# Antibody Fv variants against the RNase YbeY

The target was rRNA maturation RNase YbeY from Candidatus Roizmanbacteria.

Target sequence: MINIISPSRYKVNRKQIRSFVTDILDLNKIILQEPLNIVFIGRTKMRSITAQYKNEKVALPILSFKYNDPIHPLFGELIICYPQVILLAAERNKTVYQTLKQLLDHGIKNLINN

Starting Fv, numbered sequentially along each chain: VH: QVQLQESGPGLVKPSETLSLTCTVSGFSMKGNYFHWVRQAPGKGLEWLGVINSKGETAYNTPFTSRLTISVDTSKNQFSLKLSSVTAADTAVYYCARLSDGDENHWGQGTLVTVSS VL: EIVLTQSPDFQSVTPKEKVTITCRASQSVLFHLHWYQQKPDQSPKLLIKHADTLQSGIPSRFSGSGSGTDFTLTINSLEAEDAATYYCQQSVTSRSTFGQGTKLEIK

Co-folded model of the target and the binder:
Amino acid sequence: MINIISPSRYKVNRKQIRSFVTDILDLNKIILQEPLNIVFIGRTKMRSITAQYKNEKVALPILSFKYNDPIHPLFGELIICYPQVILLAAERNKTVYQTLKQLLDHGIKNLINN
Amino acid sequence: QVQLQESGPGLVKPSETLSLTCTVSGFSMKGNYFHWVRQAPGKGLEWLGVINSKGETAYNTPFTSRLTISVDTSKNQFSLKLSSVTAADTAVYYCARLSDGDENHWGQGTLVTVSS
Amino acid sequence: EIVLTQSPDFQSVTPKEKVTITCRASQSVLFHLHWYQQKPDQSPKLLIKHADTLQSGIPSRFSGSGSGTDFTLTINSLEAEDAATYYCQQSVTSRSTFGQGTKLEIK
């Protein structure tokens, strides 16, 4: 199960994101026993989290958190700063969707290999 | 329609085992996480442990040696056994379905008094 | 183990005033911080999930904020029915823990 959490102000295609995440999991032969959260946030919230985890006051485009407790209700979380995805897409001359696919691929591989 | 209901003796003698059952109705236990939480008179909420429908458990550290939580999905029940009780175990005991993404449900609570 | 510390432990408040309750976690709980209200002889009632999501049926005078380690529950214009004990709870680990509670009374 894949939970997508985003404020309405972000124009995310939930169906496409779910399909892409499912494809990545299938390619890596991962069957989720607990949900994976995909959470979209703004720069202010991302800076707060980055400061707490990396001692830097910047908004990274993505963070990944794997929950390894045997009975945890979540497999893990990918926290995505949507404004930073837009900026990164512009910097790389790619669509927002292409950039998001690359970040999700990297983030899921980090969860698997943690 | 969703209900959790605690049942069991309200009085337990010191050194004996406190035993409670929570009956779940209105939804399937599969894919859900069930908790025991207690509250001593005038005190805050104390998390005891959790069980899923597969019988996997986690316990609050001070209780690991005395606490057993079990599940019987055929009866829609999960239970708590706390051994070697003392007066400090006197509390209202709640069973609860606590979920990060779904509605949370609590039983009404049952007072268990540990007294000779 | 994640310890949640609430502040204040107790507050006596005049009706219609703004009340702020804080919860500080010993390590990050991301957004997995929830607020409960408990009135005497009642089960805890969920007010706010995931730091800031107001639950259905909860008056809009309640709001929550924060992420990571520092969280706030706010009651704008306190009502007499809001006299209760309030708890924060984290679910980032399976070992769900509660803050020690904040008791609100009406002056």

Every structure and outcome was predicted computationally, with nothing measured at the bench.

## Step 1: heavy-chain N52D + light-chain L30F

Heavy-chain Asn52 grazed target Ile71, and light-chain Leu30, in CDR-L1, rested against target Tyr53 and Phe65. The prediction for N52D + L30F was a setback, so the starting design remained the template for further swaps.

The variant could not be placed reliably on the target. A rigid ring may have crowded the aromatic patch, or a carboxylate may have suited the nonpolar isoleucine poorly.

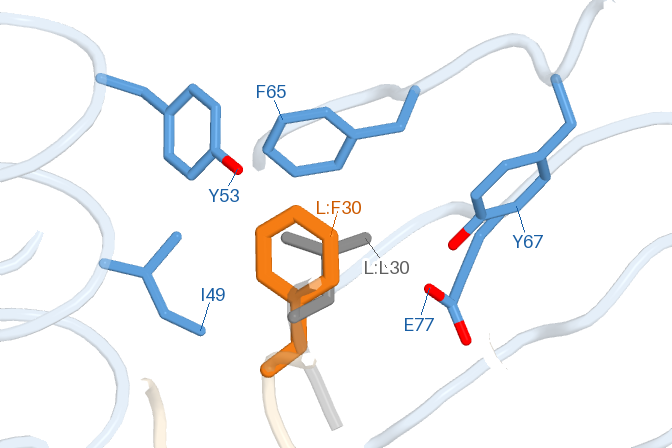
Light-chain L30F, with the old side chain gray, the new one orange, and target Ile49, Tyr53, Phe65, Tyr67 and Glu77 blue. In every panel, a dashed line is a polar contact in that particular model; the discussion ignores those that don't recur across predictions.

## Step 2: heavy-chain G101V + light-chain V92K

Heavy-chain Gly101, in CDR-H3, had no consistent partner. Light-chain Val92, in CDR-L3, lay against target Tyr67 and hydrogen-bonded through its backbone to target His72. Applied to the template, G101V + V92K strongly favored predicted binding, and both swaps were carried forward.

Heavy-chain Val101 reached target Asn3, while light-chain Lys92 kept both old contacts. Target Ile71 gained contact with heavy-chain Asn52 and lost it with light-chain Ser94. Valine may have filled a gap, and lysine may have complemented nearby acidic target residues, but neither was tested alone.

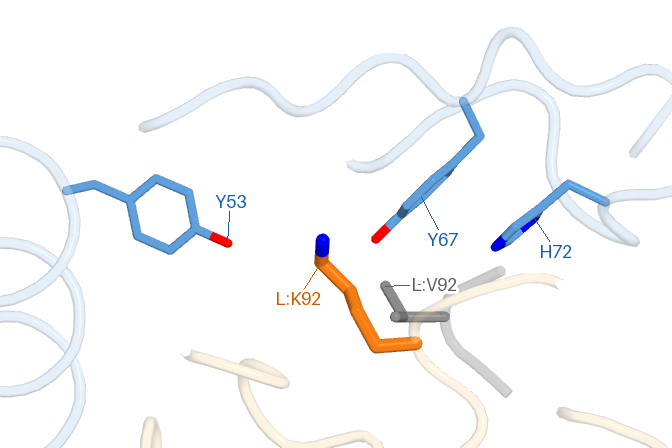
Light-chain V92K with target Tyr53, Tyr67 and His72.

## Step 3: light-chain T53I

Light-chain Thr53, in CDR-L2, made no lasting contact with the target. T53I seemed to leave predicted affinity intact, and the template was unchanged.

The isoleucine only brushed target Ile5, probably burying too little nonpolar surface to matter.

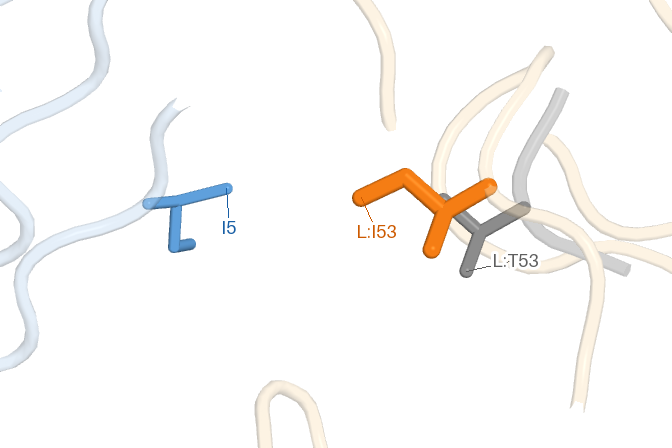
Light-chain T53I with target Ile5.

## Step 4: heavy-chain E56W + light-chain S91H

Heavy-chain Glu56, in CDR-H2, skimmed target Pro70 and Ile71, and light-chain Ser91 lightly touched His72 in the same target loop. E56W + S91H worsened modelled binding sharply and was dropped.

No dependable complex emerged. Both swaps put bulky rings beside one target loop, so crowding was a plausible cause.

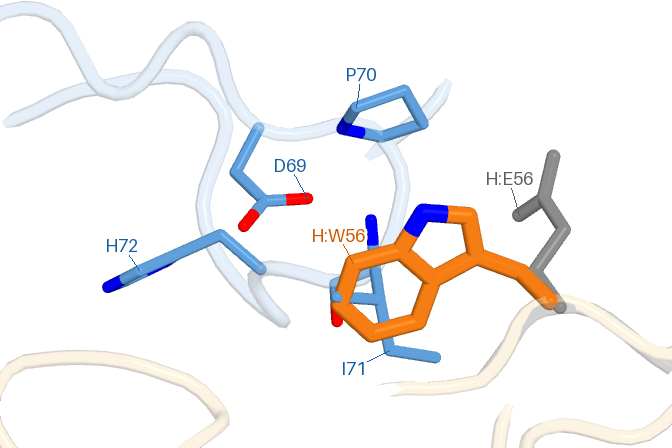
Heavy-chain E56W, laid onto the earlier design's pose, with target Asp69, Pro70, Ile71 and His72.

## Step 5: heavy-chain N52R + E56V

Heavy-chain Asn52 sat against target Ile71, while heavy-chain Glu56 just reached target Pro70 and Ile71. The binder received N52R + E56V. The computed outcome for binding was a steep decline, and the template stood.

The arginine formed a salt bridge with target Glu34 and a hydrogen bond to the backbone of target Pro70, and both new residues contacted target Ile71. These apparently favorable contacts did not explain the result.

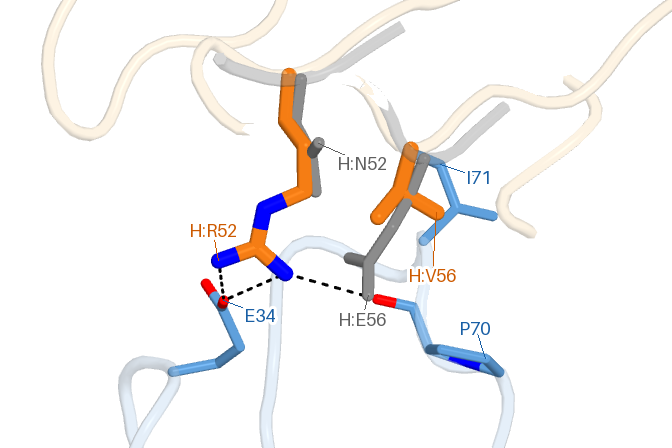
Heavy-chain N52R + E56V with target Glu34, Pro70 and Ile71.

## Step 6: light-chain S91L + K92D

Light-chain Ser91 grazed target His72. Light-chain Lys92 made a backbone hydrogen bond to that histidine and leaned on target Tyr67. In predicted binding, S91L + K92D made the binder far inferior to the template, and the pair was discarded.

The variant's placement was uncertain. Leucine may have been too large, or aspartate may have covered the tyrosine poorly while repelling acidic target residues.

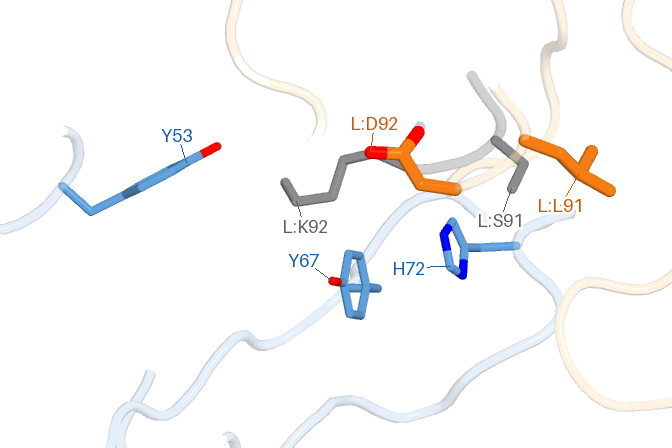
Light-chain S91L + K92D with target Tyr53, Tyr67 and His72.

## Step 7: heavy-chain A58L

Heavy-chain Ala58, in CDR-H2, had marginal contact with target Ile71. The prediction for A58L was a neutral change, and it was not kept.

The leucine only skimmed target Pro70 and Ile71. Heavy-chain Glu56 settled against that isoleucine, and light-chain Ser94 gained backbone-mediated hydrogen bonds with target Asp69 and Pro70. The position apparently had room for bulk without rewarding it.

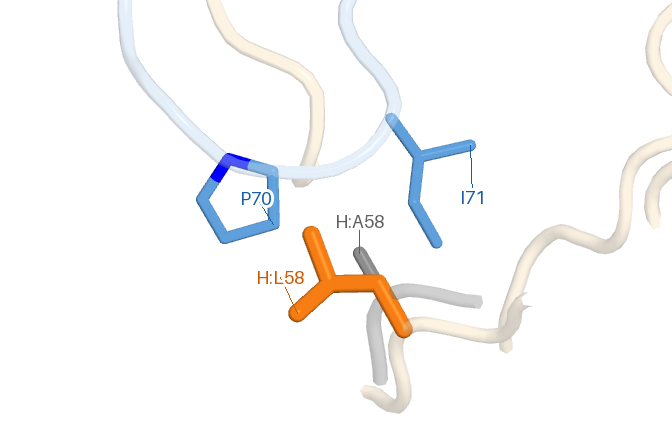
Heavy-chain A58L with target Pro70 and Ile71.

## Step 8: light-chain F31L

Light-chain Phe31, in CDR-L1, covered the hydrophobic target residues Val39, Ile49 and Ile79. F31L improved modelled binding and joined the template.

The leucine made only light contact with target Val39, Ile41 and Lys45, so added contact could not account for the gain. Perhaps a smaller, still nonpolar side chain let the surrounding loop sit more comfortably.

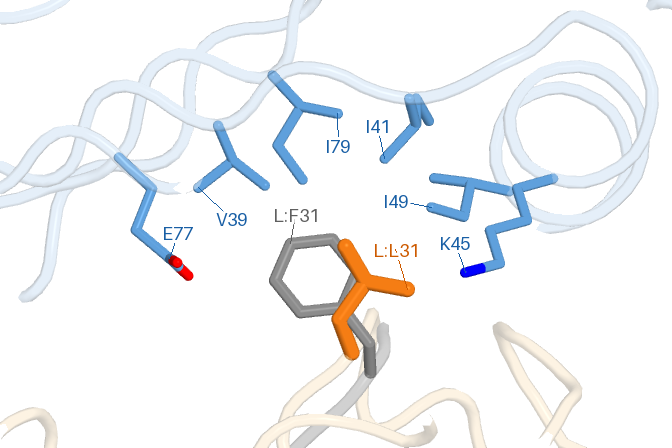
Light-chain F31L with target Val39, Ile41, Lys45, Ile49, Glu77 and Ile79.

## Step 9: light-chain S28G + H32D

Light-chain Ser28 lay against Gln52 and Tyr53 on a target helix. Light-chain His32 touched and hydrogen-bonded to Glu77 on a target strand. S28G + H32D seemed to diminish predicted affinity greatly and was rejected.

The glycine made a backbone hydrogen bond to target Tyr53, while the aspartate put a negative charge beside target Glu77. Light-chain His50 and Ser94 gained contacts with target Ile5 and Ile71, respectively, but light-chain Ser67 lost its backbone hydrogen bond to target Ser48. Charge repulsion was a likely cause, although a more flexible loop could have contributed.

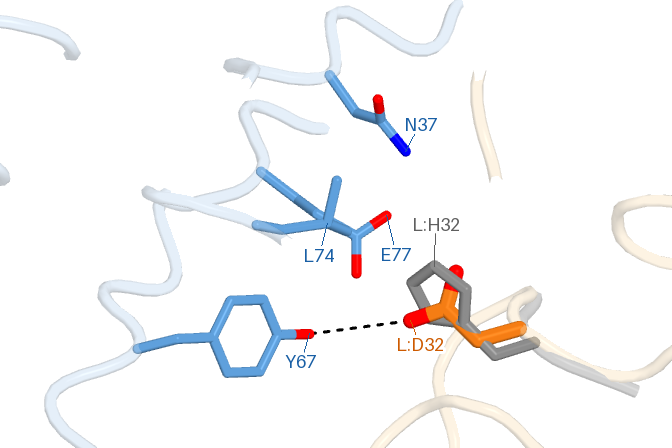
Light-chain H32D with target Asn37, Tyr67, Leu74 and Glu77.

## Step 10: heavy-chain D100E + light-chain S28T

Heavy-chain Asp100, in CDR-H3, hydrogen-bonded to target Asn37, and light-chain Ser28 contacted target Gln52 and Tyr53. D100E + S28T left computed binding essentially alone and was not adopted.

The glutamate kept the hydrogen bond and reached target Leu74, whereas the threonine only brushed target Gln52. Both conservative swaps may have been tolerated, or a small gain and loss may have cancelled.

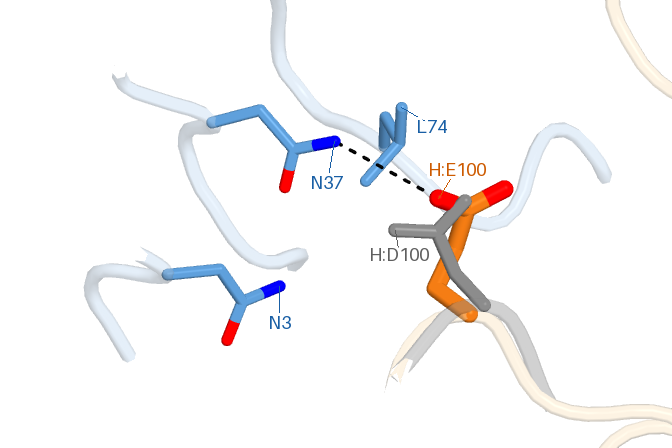
Heavy-chain D100E with target Asn3, Asn37 and Leu74.

## Step 11: heavy-chain D100K

Heavy-chain Asp100, still hydrogen-bonded to target Asn37, underwent the single swap D100K. The predicted outcome for binding was a large decline, so aspartate stayed.

No trustworthy arrangement of the complex was found. Since glutamate had been tolerated in the preceding pair, this position probably preferred a negative charge or a hydrogen-bond acceptor, and the lysine side chain offered neither.

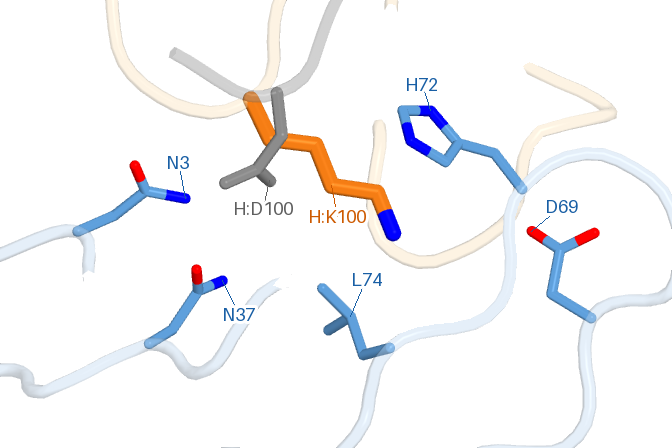
Heavy-chain D100K with target Asn3, Asn37, Asp69, His72 and Leu74.

## Step 12: light-chain S28D + S94A

Light-chain Ser28 rested on target Gln52 and Tyr53, and light-chain Ser94, in CDR-L3, hydrogen-bonded to target Asp69. In expected binding, S28D + S94A made the binder inferior to the template, which was retained.

The aspartate kept both helix contacts, though light-chain Thr69 lost a hydrogen bond to target Gln52. The alanine gave up the bond to target Asp69 and touched target Ile71, as did heavy-chain Ala58. Either lost hydrogen bond might have outweighed the new nonpolar contacts.

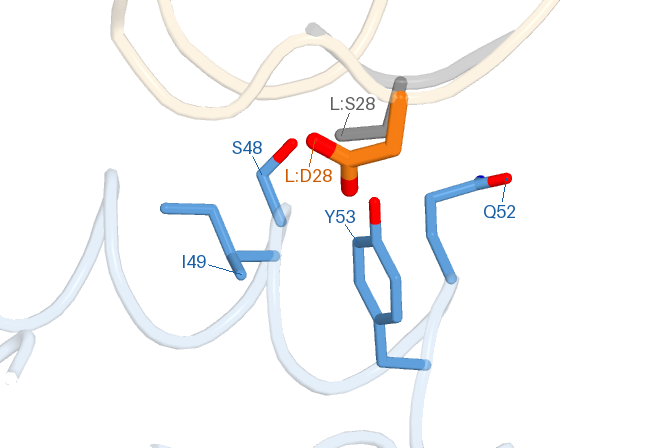
Light-chain S28D with target Ser48, Ile49, Gln52 and Tyr53.

## Step 13: heavy-chain Y33S + light-chain S94T

Heavy-chain Tyr33, in CDR-H1, lay across target Ile71 and Pro73, while light-chain Ser94 hydrogen-bonded to target Asp69. Y33S + S94T amounted to a predicted setback and was left out.

The new serine scarcely reached target Pro73. The threonine preserved the hydrogen bond and added contact with target Ile71, and heavy-chain Val101 reached target Ile5. Losing the aromatic ring seemed the likelier cost, though the swaps were not separated.

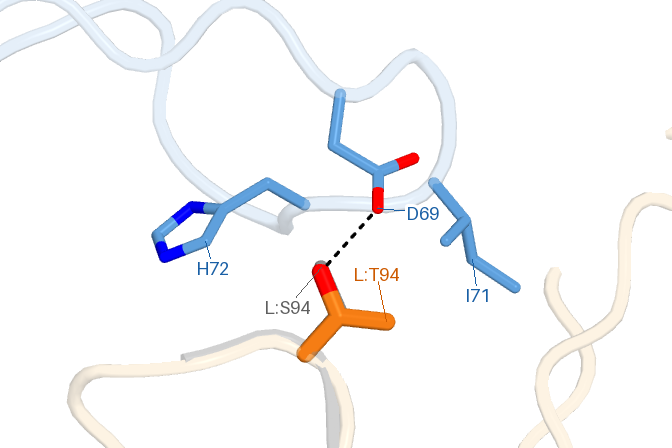
Light-chain S94T with target Asp69, Ile71 and His72.

## Step 14: light-chain L30Y + H32Q

Light-chain Leu30 nestled among target Tyr53, Phe65 and Ile79, and light-chain His32 hydrogen-bonded to target Glu77. Applied to the template, L30Y + H32Q strongly disfavored predicted binding and was set aside.

The modelled complex was too uncertain to yield contacts. As in step 1, an aromatic ring may have overfilled the leucine's space, and glutamine may also have been a poorer partner for the glutamate.

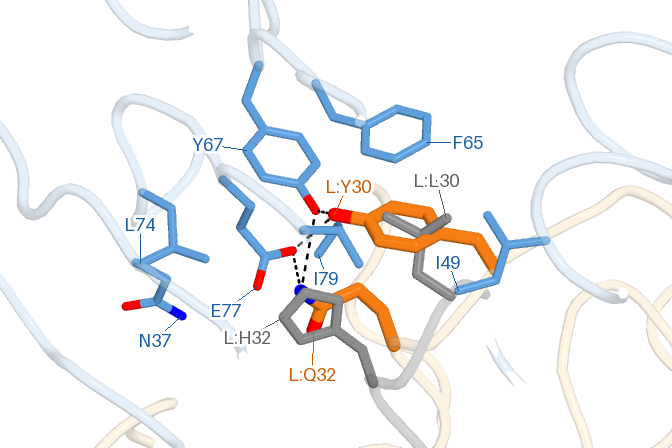
Light-chain L30Y + H32Q with target Asn37, Ile49, Phe65, Tyr67, Leu74, Glu77 and Ile79.

## Step 15: heavy-chain V101L + light-chain T53I

Heavy-chain Val101 contacted target Asn3, and light-chain Thr53 had no stable partner. V101L + T53I seemed to enhance predicted affinity, and both swaps entered the template.

The leucine stayed against target Asn3. The isoleucine grazed target Ile5, which also gained contact with light-chain His50. Because T53I alone had been neutral on an earlier template, the larger leucine plausibly mattered more, though a joint effect remained possible.

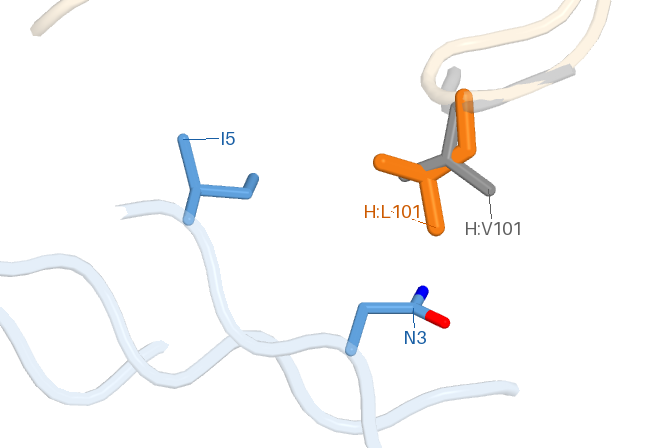
Heavy-chain V101L with target Asn3 and Ile5.

## The best design and what the target favored

The step 15 variant ranked highest, far above the start, with a confidently predicted interface. It carried heavy-chain G101L and light-chain F31L + T53I + V92K.

Final Fv: VH: QVQLQESGPGLVKPSETLSLTCTVSGFSMKGNYFHWVRQAPGKGLEWLGVINSKGETAYNTPFTSRLTISVDTSKNQFSLKLSSVTAADTAVYYCARLSDLDENHWGQGTLVTVSS VL: EIVLTQSPDFQSVTPKEKVTITCRASQSVLLHLHWYQQKPDQSPKLLIKHADILQSGIPSRFSGSGSGTDFTLTINSLEAEDAATYYCQQSKTSRSTFGQGTKLEIK

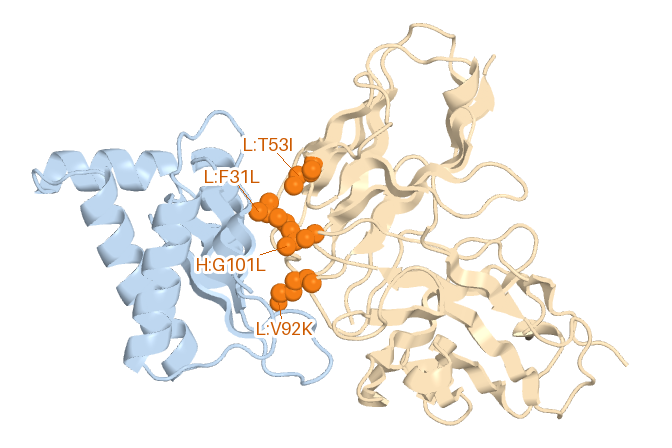
The final complex, with the target pale blue, the binder pale orange and side chains that differ from the start as orange spheres.

On the light chain, the predictions favored leucine over aromatic rings at positions 30 and 31, beside the target's hydrophobic patch. They favored His32 facing target Glu77, Lys92 along target Tyr67, and a hydroxyl at position 94 for target Asp69. Light-chain Asp52 formed a salt bridge with target Lys45, and light-chain Ser28, Ser67 and Thr69 lined the same helical region.

On the heavy chain, they favored Tyr33 over target Ile71 and Pro73, with a hydrogen bond to target Glu34. They also favored neutral Asn52 beside target Ile71, an acidic residue at position 100 for target Asn37, and an aliphatic one at position 101 against target Asn3.

The predictions argued against lysine at heavy-chain 100. On the less certain evidence of paired swaps, they also disfavored acids at light-chain 32 or 92, charge at heavy-chain 52, and bulk at light-chain 91 or heavy-chain 56. Extra contacts alone were a poor guide to predicted binding.